# Substitutions in an antibody Fv against PqqA binding protein

The starting design was an antibody Fv modelled against a largely helical surface of PqqA binding protein from Pseudomonadota. All structures were predicted, and each effect on binding was judged from the computed interface rather than measured.

Target: MIVEDAVPRLGAGVKFRFDKVRDAWVLLAPERLFQPDEIAVEILKLVDGARTIASIADTLASRFEAPRELILTDVVTLLQDLADKGVIRL

Starting design: VH: QVQLVQSGAEVKKPGASVKVSCKASGYIYTGDSIHWVRQAPGQGLEWMGRILIYDGDTKYAPRLQDRVTMTRDTSTSTVYMELSSLRSEDTAVYYCARAFGILGMQYWGQGTTVTVSS VL: DVVMTQSPLSLPVTLGQPASISCKSSQSLLSSNGNNLLHWFQQRPGQSPRRLIYKASNRSSGVPDRFSGSGSGTDFTLKISRVEAEDVGVYYCMQSLQDPPTFGQGTRLEIK

Predicted structure:
């Protein structure tokens, strides 16, 4: 169960960076590489170990001009999936 | 890795209906919608309407609202656009396009040519 | 409906030279959140459109940095810093602030 006050951060040894060869943002984990889609990239750019999930959702709802509730659902779902894969800590 | 694959070309007579499918792949967000945009030969782009993939909510262009219906099948991640009472001026390539919220149409299908001729 | 007016409608350009396309809307596209809901699409010959720029100035993933968008309110510009052969096609602006979303007439870019 993820709460809005949680502060997500990258998992140990995980890097989020732009890969010039792929012309794309990637998550680099030990023994794995993930290439998030455009929406996931915007969420991950706000995962800094300081912003709460509430703050991330507020920022993206403004940027995407979408209902906060839908954005929050998408943020929580994505971050939970990545946490299950060991690339995000909540 | 988002892909939209549309059904094949159709030839119809005036007064008939056409139903075009658009199958979405990749991760689906609750904010995702499928828009339908058509392009008559040598002409520009005309927005027809959109449907939210998650709950099926629709909006249609006022000029077409009496003749267009959009539906979805969540089990196959497929959206349908049906245009009834076809006229020769409905001859066009019909595109589906996937967009998150109101950010414009990032991913486009390959297009479906619909020809209406007597 | 919001009317989107592009100029020029035909744009012959020498390879390697800059190109600029104007898009003007009949009313402001600035949302209450301060976003300009104006987007640019490229349609190469025989292909589906592809989004180049969203919210006036944000480049889509995979779009070369020679493409840039600018403007606010009612006046918007798409620029290509150095035109390449692959840039041939028709460019459309679209607004998404007011229902229904509406497109400009298109600007045909050709190498002369």
């Amino acid at each position: 169960m993820i709460v809005e006050d949680a502060v997500p951060r990258l998992g140990a040894g995980v890097k989020f960076r732009f890969d010039k060869v792929r012309d794309a943002w990637v998550l680099l984990a030990p023994e794995r590489l993930f290439q998030p889609d455009e929406i996931a990239v915007e969420i991950l750019k706000l995962v800094d170990g300081a912003r709460t999930i509430a703050s991330i959702a507020d920022t993206l709802a403004s940027r995407f001009e979408a209902p906060r509730e839908l954005i929050l659902t998408d943020v929580v779902t994505l971050l939970q999936d990545l946490a299950d894969k060991g690339v995000i800590r909540l | 890795q988002v892909q939209l694959v549309q059904s094949g070309a159709e030839v119809k007579k005036p007064g008939a209906s056409v139903k075009v499918s658009c199958k979405a792949s990749g991760y689906i967000y609750t904010g995702d919608s499928i828009h339908w945009v058509r392009q008559a030969p040598g002409q520009g782009l005309e927005w027809m309407g959109r449907i939210l993939i998650y709950d099926g909510d629709t909006k249609y262009a006022p000029r077409l609202q009496d003749r267009v219906t959009m539906t979805r099948d969540t089990s196959t991640s497929t959206v349908y656009m049906e245009l009834s009472s076809l006229r020769s001026e409905d001859t066009a390539v019909y595109y589906c396009a996937r967009a998150f919220g109101i950010l414009g149409m990032q991913y486009w299908g390959q297009g479906t040519t619909v020809t209406v001729s007597s | 409906d919001v009317v989107m007016t592009q100029s020029p409608l035909s744009l012959p350009v020498t390879l390697g030279q800059p190109a600029s396309i104007s898009c003007k809307s009949s009313q402001s596209l600035l949302s209450s959140n301060g976003n300009n809901l104006l987007h640019w699409f490229q349609q190469r010959p025989g292909q589906s459109p592809r989004r180049l720029i969203y919210k006036a100035s944000n480049r889509s993933s995979g779009v070369p940095d020679r493409f840039s968008g600018s403007g606010s309110g009612t006046d918007f510009t798409l620029k290509i810093s150095r035109v390449e052969a692959e840039d041939v096609g028709v460019y459309y602006c679209m607004q998404s602030l007011q229902d229904p979303p509406t497109f400009g007439q298109g600007t045909r870019l050709e190498i002369k």

H: and L: mark the antibody's heavy and light chains, each numbered sequentially, and unprefixed residues belong to the target.

In CDR-H1, H:Tyr29 lay against Asp37, Ile39 and Asp74 and hydrogen-bonded to Asp37 and the Ala40 backbone, while H:Thr30 bonded to Asp74 and the Leu70 backbone. CDR-H3 gathered H:Phe100, H:Ile102 and H:Leu103 around Phe64. CDR-L1 met Glu65 through L:Ser31, L:Asn33 and L:Asn35, and the framework residue L:Arg51 formed a salt bridge with Glu38.

## 1. L:N33E

This mutant outperformed the starting design in silico. L:Asn33 had rested against Glu65, and glutamate kept that contact while adding a hydrogen bond to Ser62. Its longer reach probably made the new bond possible, apparently outweighing the cost of bringing two acids together. The substitution entered the parent sequence, the best design so far and the basis of comparison.

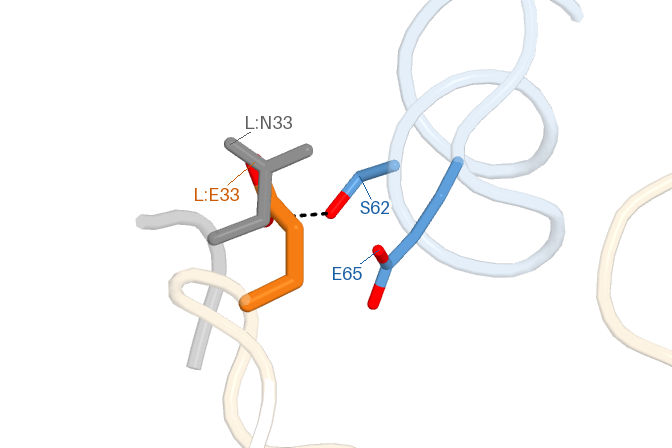
L:N33E beside Ser62 and Glu65, with the old side chain gray, the new one orange and target residues blue. Dashes in these pictures mark polar contacts in a single prediction; only those that persist from model to model count as bonds in the text.

## 2. L:N35R

Predicted affinity fell, and the parent sequence was kept. L:Asn35 had hydrogen-bonded to Glu65, and with arginine the complex could not be modelled reliably. A positive charge looks attractive beside a glutamate, but this long side chain may not fit where a short amide did.

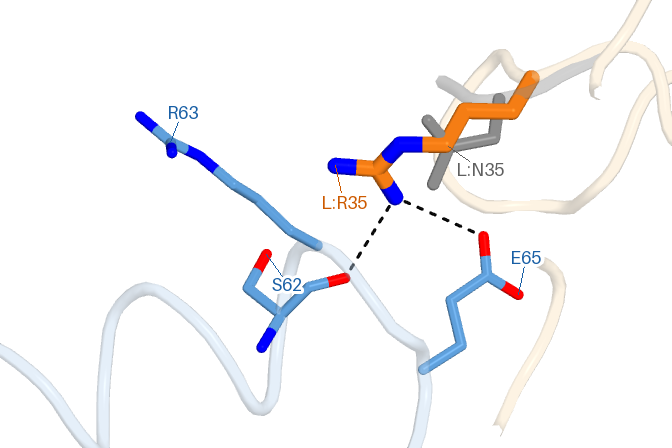
L:N35R with Ser62, Arg63 and Glu65 of the target.

## 3. L:S31R

Arginine here was predicted to weaken binding and was not retained. The hydroxyl of L:Ser31 had supplied another hydrogen bond to Glu65. The mutant's placement was too uncertain to read contacts from, but the geometry of that bond plausibly mattered more than an opposite charge.

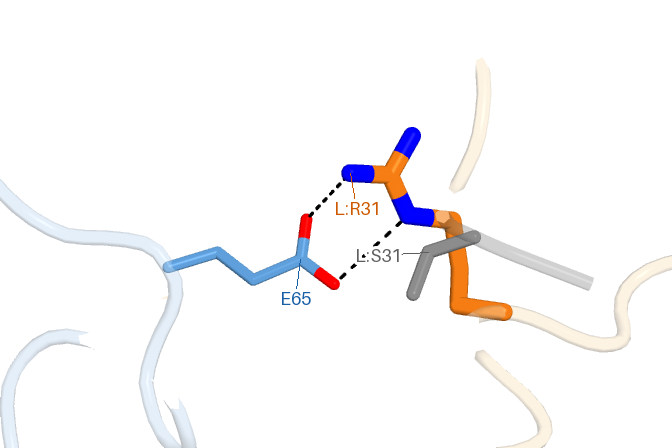
L:S31R next to the target's Glu65.

## 4. H:Y29F + L:S31N

Together these substitutions underperformed the parent sequence in silico, and both were dropped. Lacking a hydroxyl, H:Phe29 lost the hydrogen bonds to Asp37 and Ala40, although its ring lay against Ile39, Ala40, Ile43 and Asp74. L:Asn31 still bonded to Glu65.

Elsewhere, gains included a salt bridge from H:Arg98 to Asp37, while H:Thr30 lost packing against Thr73 and Asp74, and L:Glu33 lost its bond to Ser62. The missing tyrosine hydroxyl is a reasonable suspect, but neither substitution was tested alone.

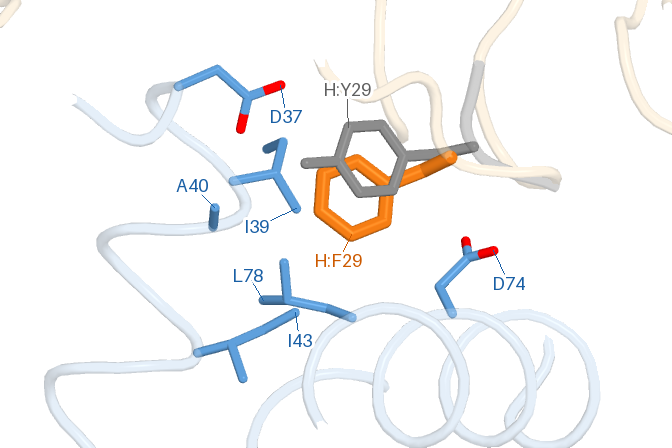
H:Y29F among Asp37, Ile39, Ala40, Ile43, Asp74 and Leu78.

## 5. L:S31G

This mutant was predicted to bind far more weakly than the parent sequence and was discarded. Glycine removed the side chain that had bonded to Glu65, and no dependable binding arrangement emerged. Because glycine also frees the backbone, it may have loosened the rest of CDR-L1.

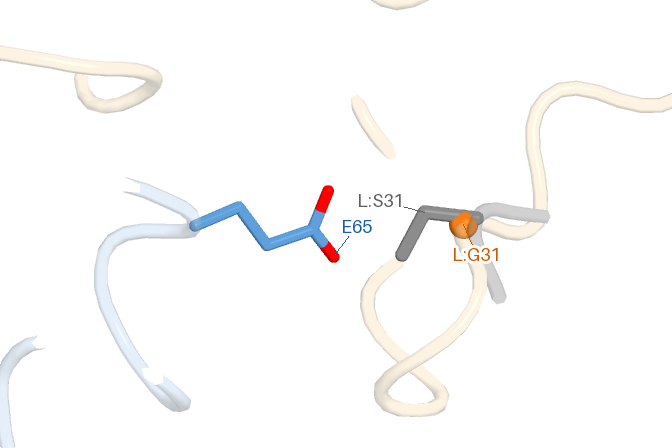
L:S31G shown with Glu65.

## 6. L:N35I

Isoleucine lowered predicted affinity, leaving the parent sequence in place. It is close to asparagine in size but has no side-chain donor for Glu65. The model gave no trustworthy contacts, though this result and the arginine one together suggest a need for a compact, polar residue.

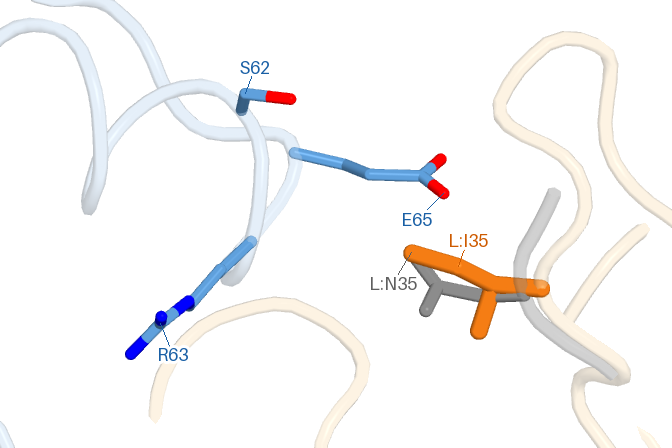
L:N35I laid onto the earlier design's pose, near Ser62, Arg63 and Glu65.

## 7. L:Y54F

Predicted affinity was essentially unchanged, and the substitution was not adopted. The framework residue L:Tyr54 only grazed Glu38, as did phenylalanine, so the hydroxyl seemed to contribute little in this setting. New hydrogen bonds from L:Ser61 and L:Gly62 to Asp23, alongside a lost contact between H:Thr30 and Thr73, brought no net benefit.

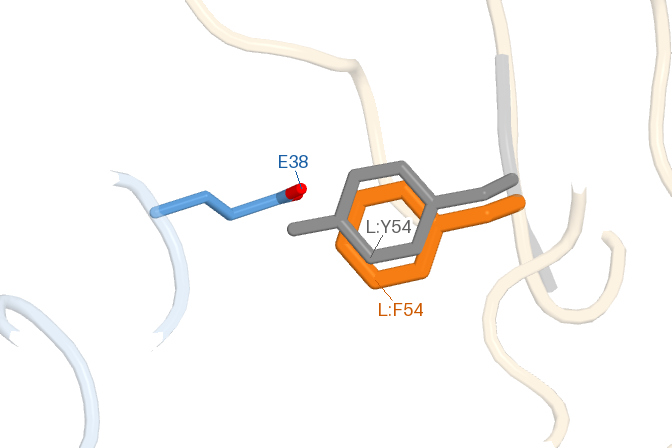
L:Y54F beside the target's Glu38.

## 8. L:Y54E

The glutamate mutant performed about as well as the parent sequence in silico and was also left behind. L:Glu54 made no lasting target contact, but the ring it replaced had hardly reached Glu38, so there was probably little to lose. Elsewhere, H:Tyr54 met Leu70 and H:Ile102 gained a backbone hydrogen bond with Phe64, while H:Thr30 lost packing against Thr73 and Asp74.

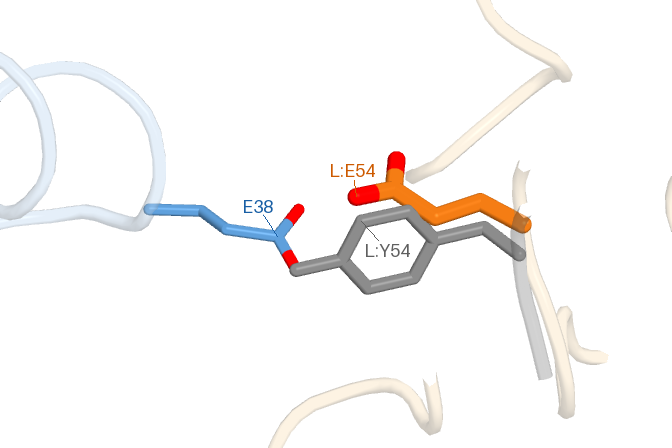
L:Y54E shown with Glu38.

## 9. L:S61V

Valine left predicted binding about level, so the parent sequence stood. In CDR-L2, L:Ser61 had brushed Asp23, whereas valine settled against Ala24. This small nonpolar gain may have been offset in CDR-H1, where H:Thr30 lost contact with Thr73 and H:Gly31 lost its backbone bond to Asp74.

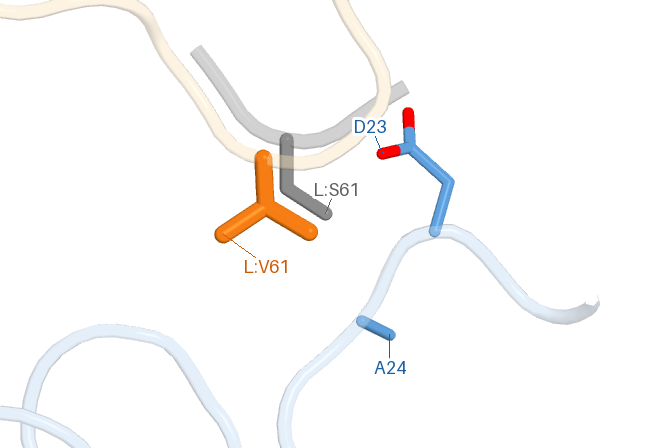
L:S61V near Asp23 and Ala24.

## 10. L:E33N + L:N35K

Predicted affinity fell sharply, and neither substitution was kept. The pair reverted the glutamate that bonded to Ser62 and replaced the asparagine that bonded to Glu65, leaving the complex without a reliable model. Asparagine at L:33 had already fared less well than glutamate, and lysine may have shared arginine's difficulty at L:35, but its own effect was not isolated.

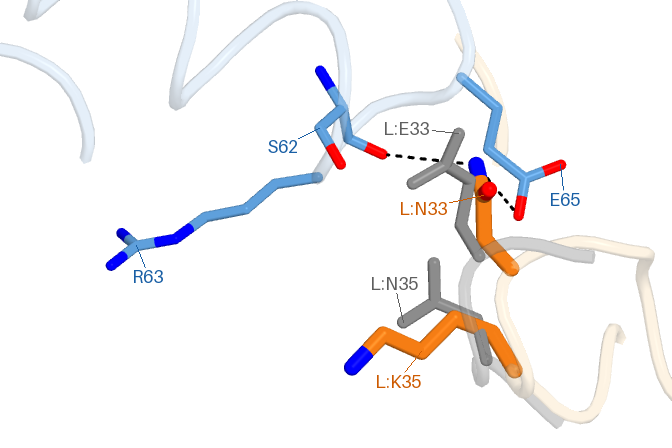
L:E33N + L:N35K with Ser62, Arg63 and Glu65.

## 11. H:Y29I

This substitution was predicted to weaken binding greatly and was rejected. Tyrosine had combined broad packing with hydrogen bonds to Asp37 and the Ala40 backbone. Where isoleucine would sit remained uncertain, but a shorter, branched side chain without a hydroxyl could probably reproduce neither role.

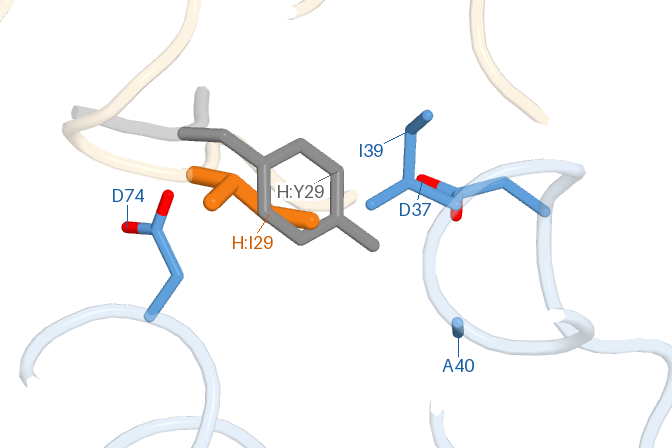
H:Y29I among Asp37, Ile39, Ala40 and Asp74.

## 12. H:L52D + H:G101A

The double mutant was predicted to bind more tightly and became the parent sequence. In CDR-H3, H:Gly101 had scarcely reached Phe64, whereas alanine's methyl group lay against it. Neither leucine nor aspartate at H:52, in CDR-H2, made a persistent target contact. Fuller packing around Phe64 is the visible explanation, although an indirect contribution from H:Asp52 cannot be excluded.

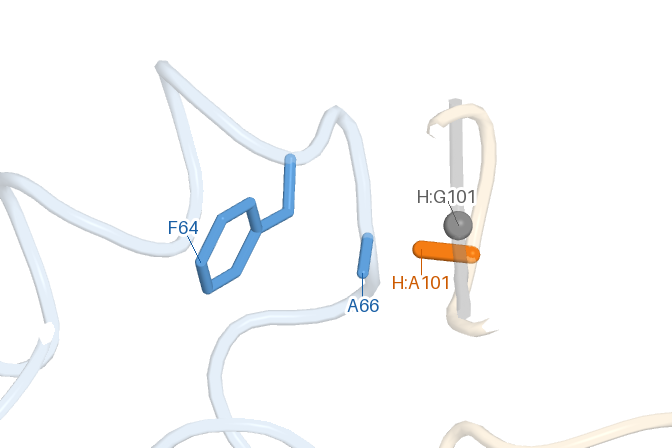
H:G101A beside Phe64 and Ala66.

## 13. L:K55P

Predicted affinity rose, and proline joined the parent sequence. In CDR-L2, L:Lys55 had hydrogen-bonded to the Arg63 backbone, while proline had no stable target contact. However, L:Tyr54 now bonded to Glu38, and H:Ile102 formed a backbone-to-backbone hydrogen bond with Phe64. Proline restricts the backbone, so it may have helped indirectly by adjusting how neighbouring residues met the target.

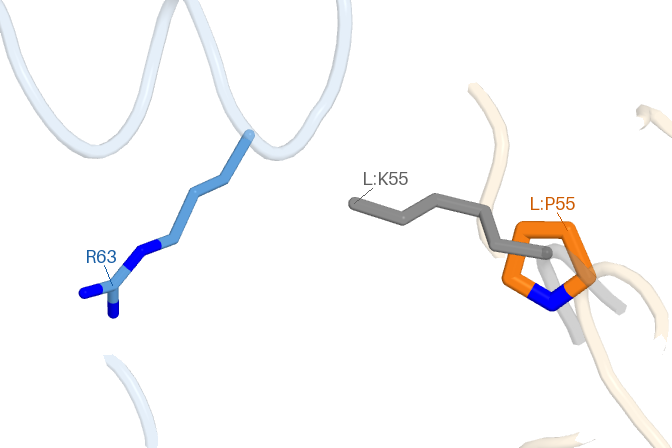
L:K55P near the target's Arg63.

## 14. H:I102W

The tryptophan mutant underperformed the parent sequence by a wide margin in silico and was set aside. H:Ile102 had fitted against Phe64 and Glu65 while bonding to the Phe64 backbone. The mutant could not be placed with confidence, perhaps because the bulky indole crowded this close approach.

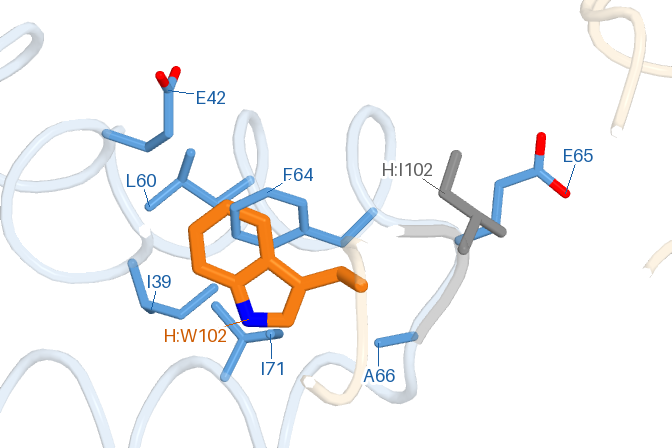
H:I102W laid onto the earlier design's pose, with surrounding residues including Ile39, Phe64, Glu65 and Ile71.

## 15. H:Y29F + L:E33Y

This pair was predicted to bind much more weakly, and the parent sequence was retained. It removed both the tyrosine hydroxyl that bonded to Asp37 and Ala40 and the carboxylate that bonded to Ser62. No reliable structure was available to apportion the loss. Both mutants containing H:Phe29 underperformed, but each carried a second substitution.

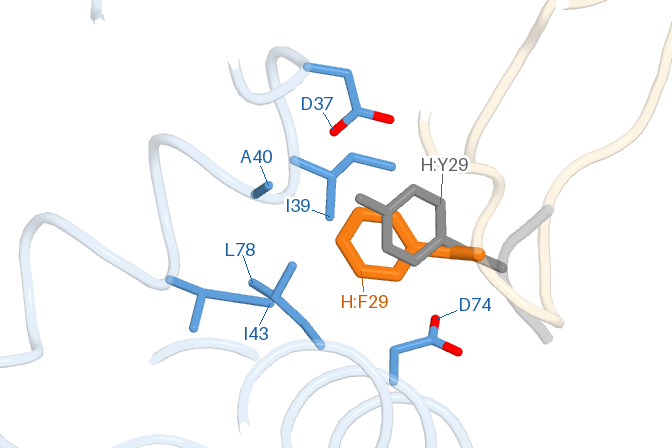
H:Y29F with Asp37, Ile39, Ala40, Ile43, Asp74 and Leu78 of the target.

## 16. H:Y54F + H:I102Y

Predicted affinity dropped steeply, and the pair was not carried forward. Position H:54, in CDR-H2, had no consistent target contact with either ring. H:Tyr102 only skimmed Phe64 and Glu65, losing isoleucine's packing and backbone bond, and the bond from L:Tyr54 to Glu38 also disappeared. Given the tryptophan result, a poorly fitting aromatic at H:102 is the likelier cause, though H:Y54F was never tested alone.

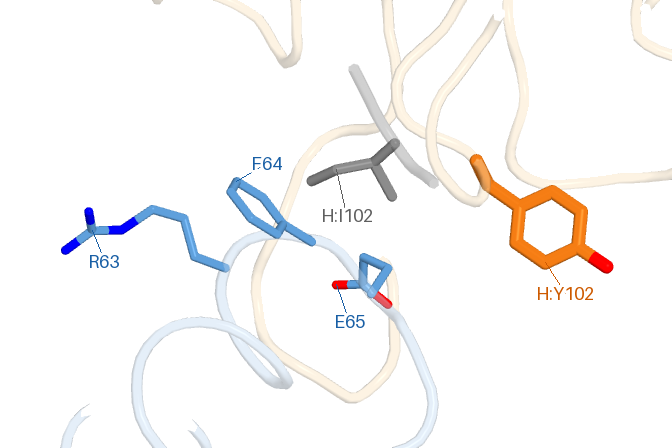
H:I102Y beside Arg63, Phe64 and Glu65.

## The final design and what the target wants

The best design was mutant 13, carrying H:L52D + H:G101A + L:N33E + L:K55P. It far outperformed the starting design in silico, and its interface was predicted with moderate confidence.

Final design: VH: QVQLVQSGAEVKKPGASVKVSCKASGYIYTGDSIHWVRQAPGQGLEWMGRIDIYDGDTKYAPRLQDRVTMTRDTSTSTVYMELSSLRSEDTAVYYCARAFAILGMQYWGQGTTVTVSS VL: DVVMTQSPLSLPVTLGQPASISCKSSQSLLSSEGNNLLHWFQQRPGQSPRRLIYPASNRSSGVPDRFSGSGSGTDFTLKISRVEAEDVGVYYCMQSLQDPPTFGQGTRLEIK

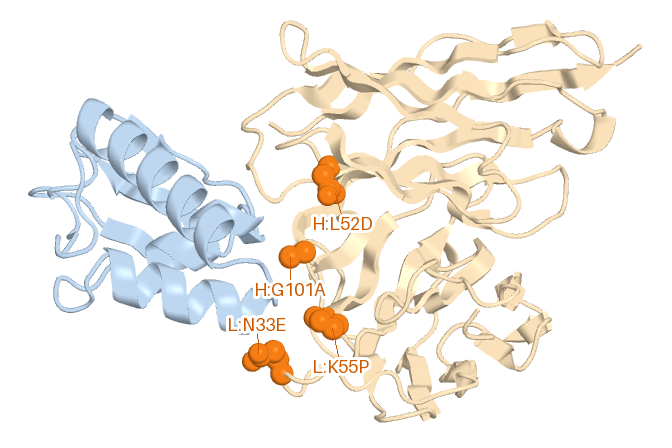
The whole final complex, with the target pale blue, the binder pale orange and side chains that differ from the start as orange spheres.

The predictions favor a nonpolar cluster around Phe64, built from H:Phe100, H:Ala101, H:Ile102 and H:Leu103 and extending to Ile39 and Ile71. Beside it, they favor tyrosine at H:29, offering both a ring and a hydroxyl, with H:Thr30 and the H:Gly31 backbone bonding to Asp74.

On the light chain, they favor small hydrogen-bond donors for Glu65, namely L:Ser31 and L:Asn35, and a glutamate at L:33 that reaches Ser62. Proline was preferred to lysine at L:55, with L:Arg51 and L:Tyr54 engaging Glu38. Positions L:54 and L:61 tolerated change without benefit, though both were tested only before that proline arrived.

The predictions argue against large aromatics at H:102, replacing H:Tyr29, and stripping the donors from L:31 or L:35. They also disfavor long basic side chains at those two light-chain positions, where fit to Glu65 appeared to matter more than opposite charge.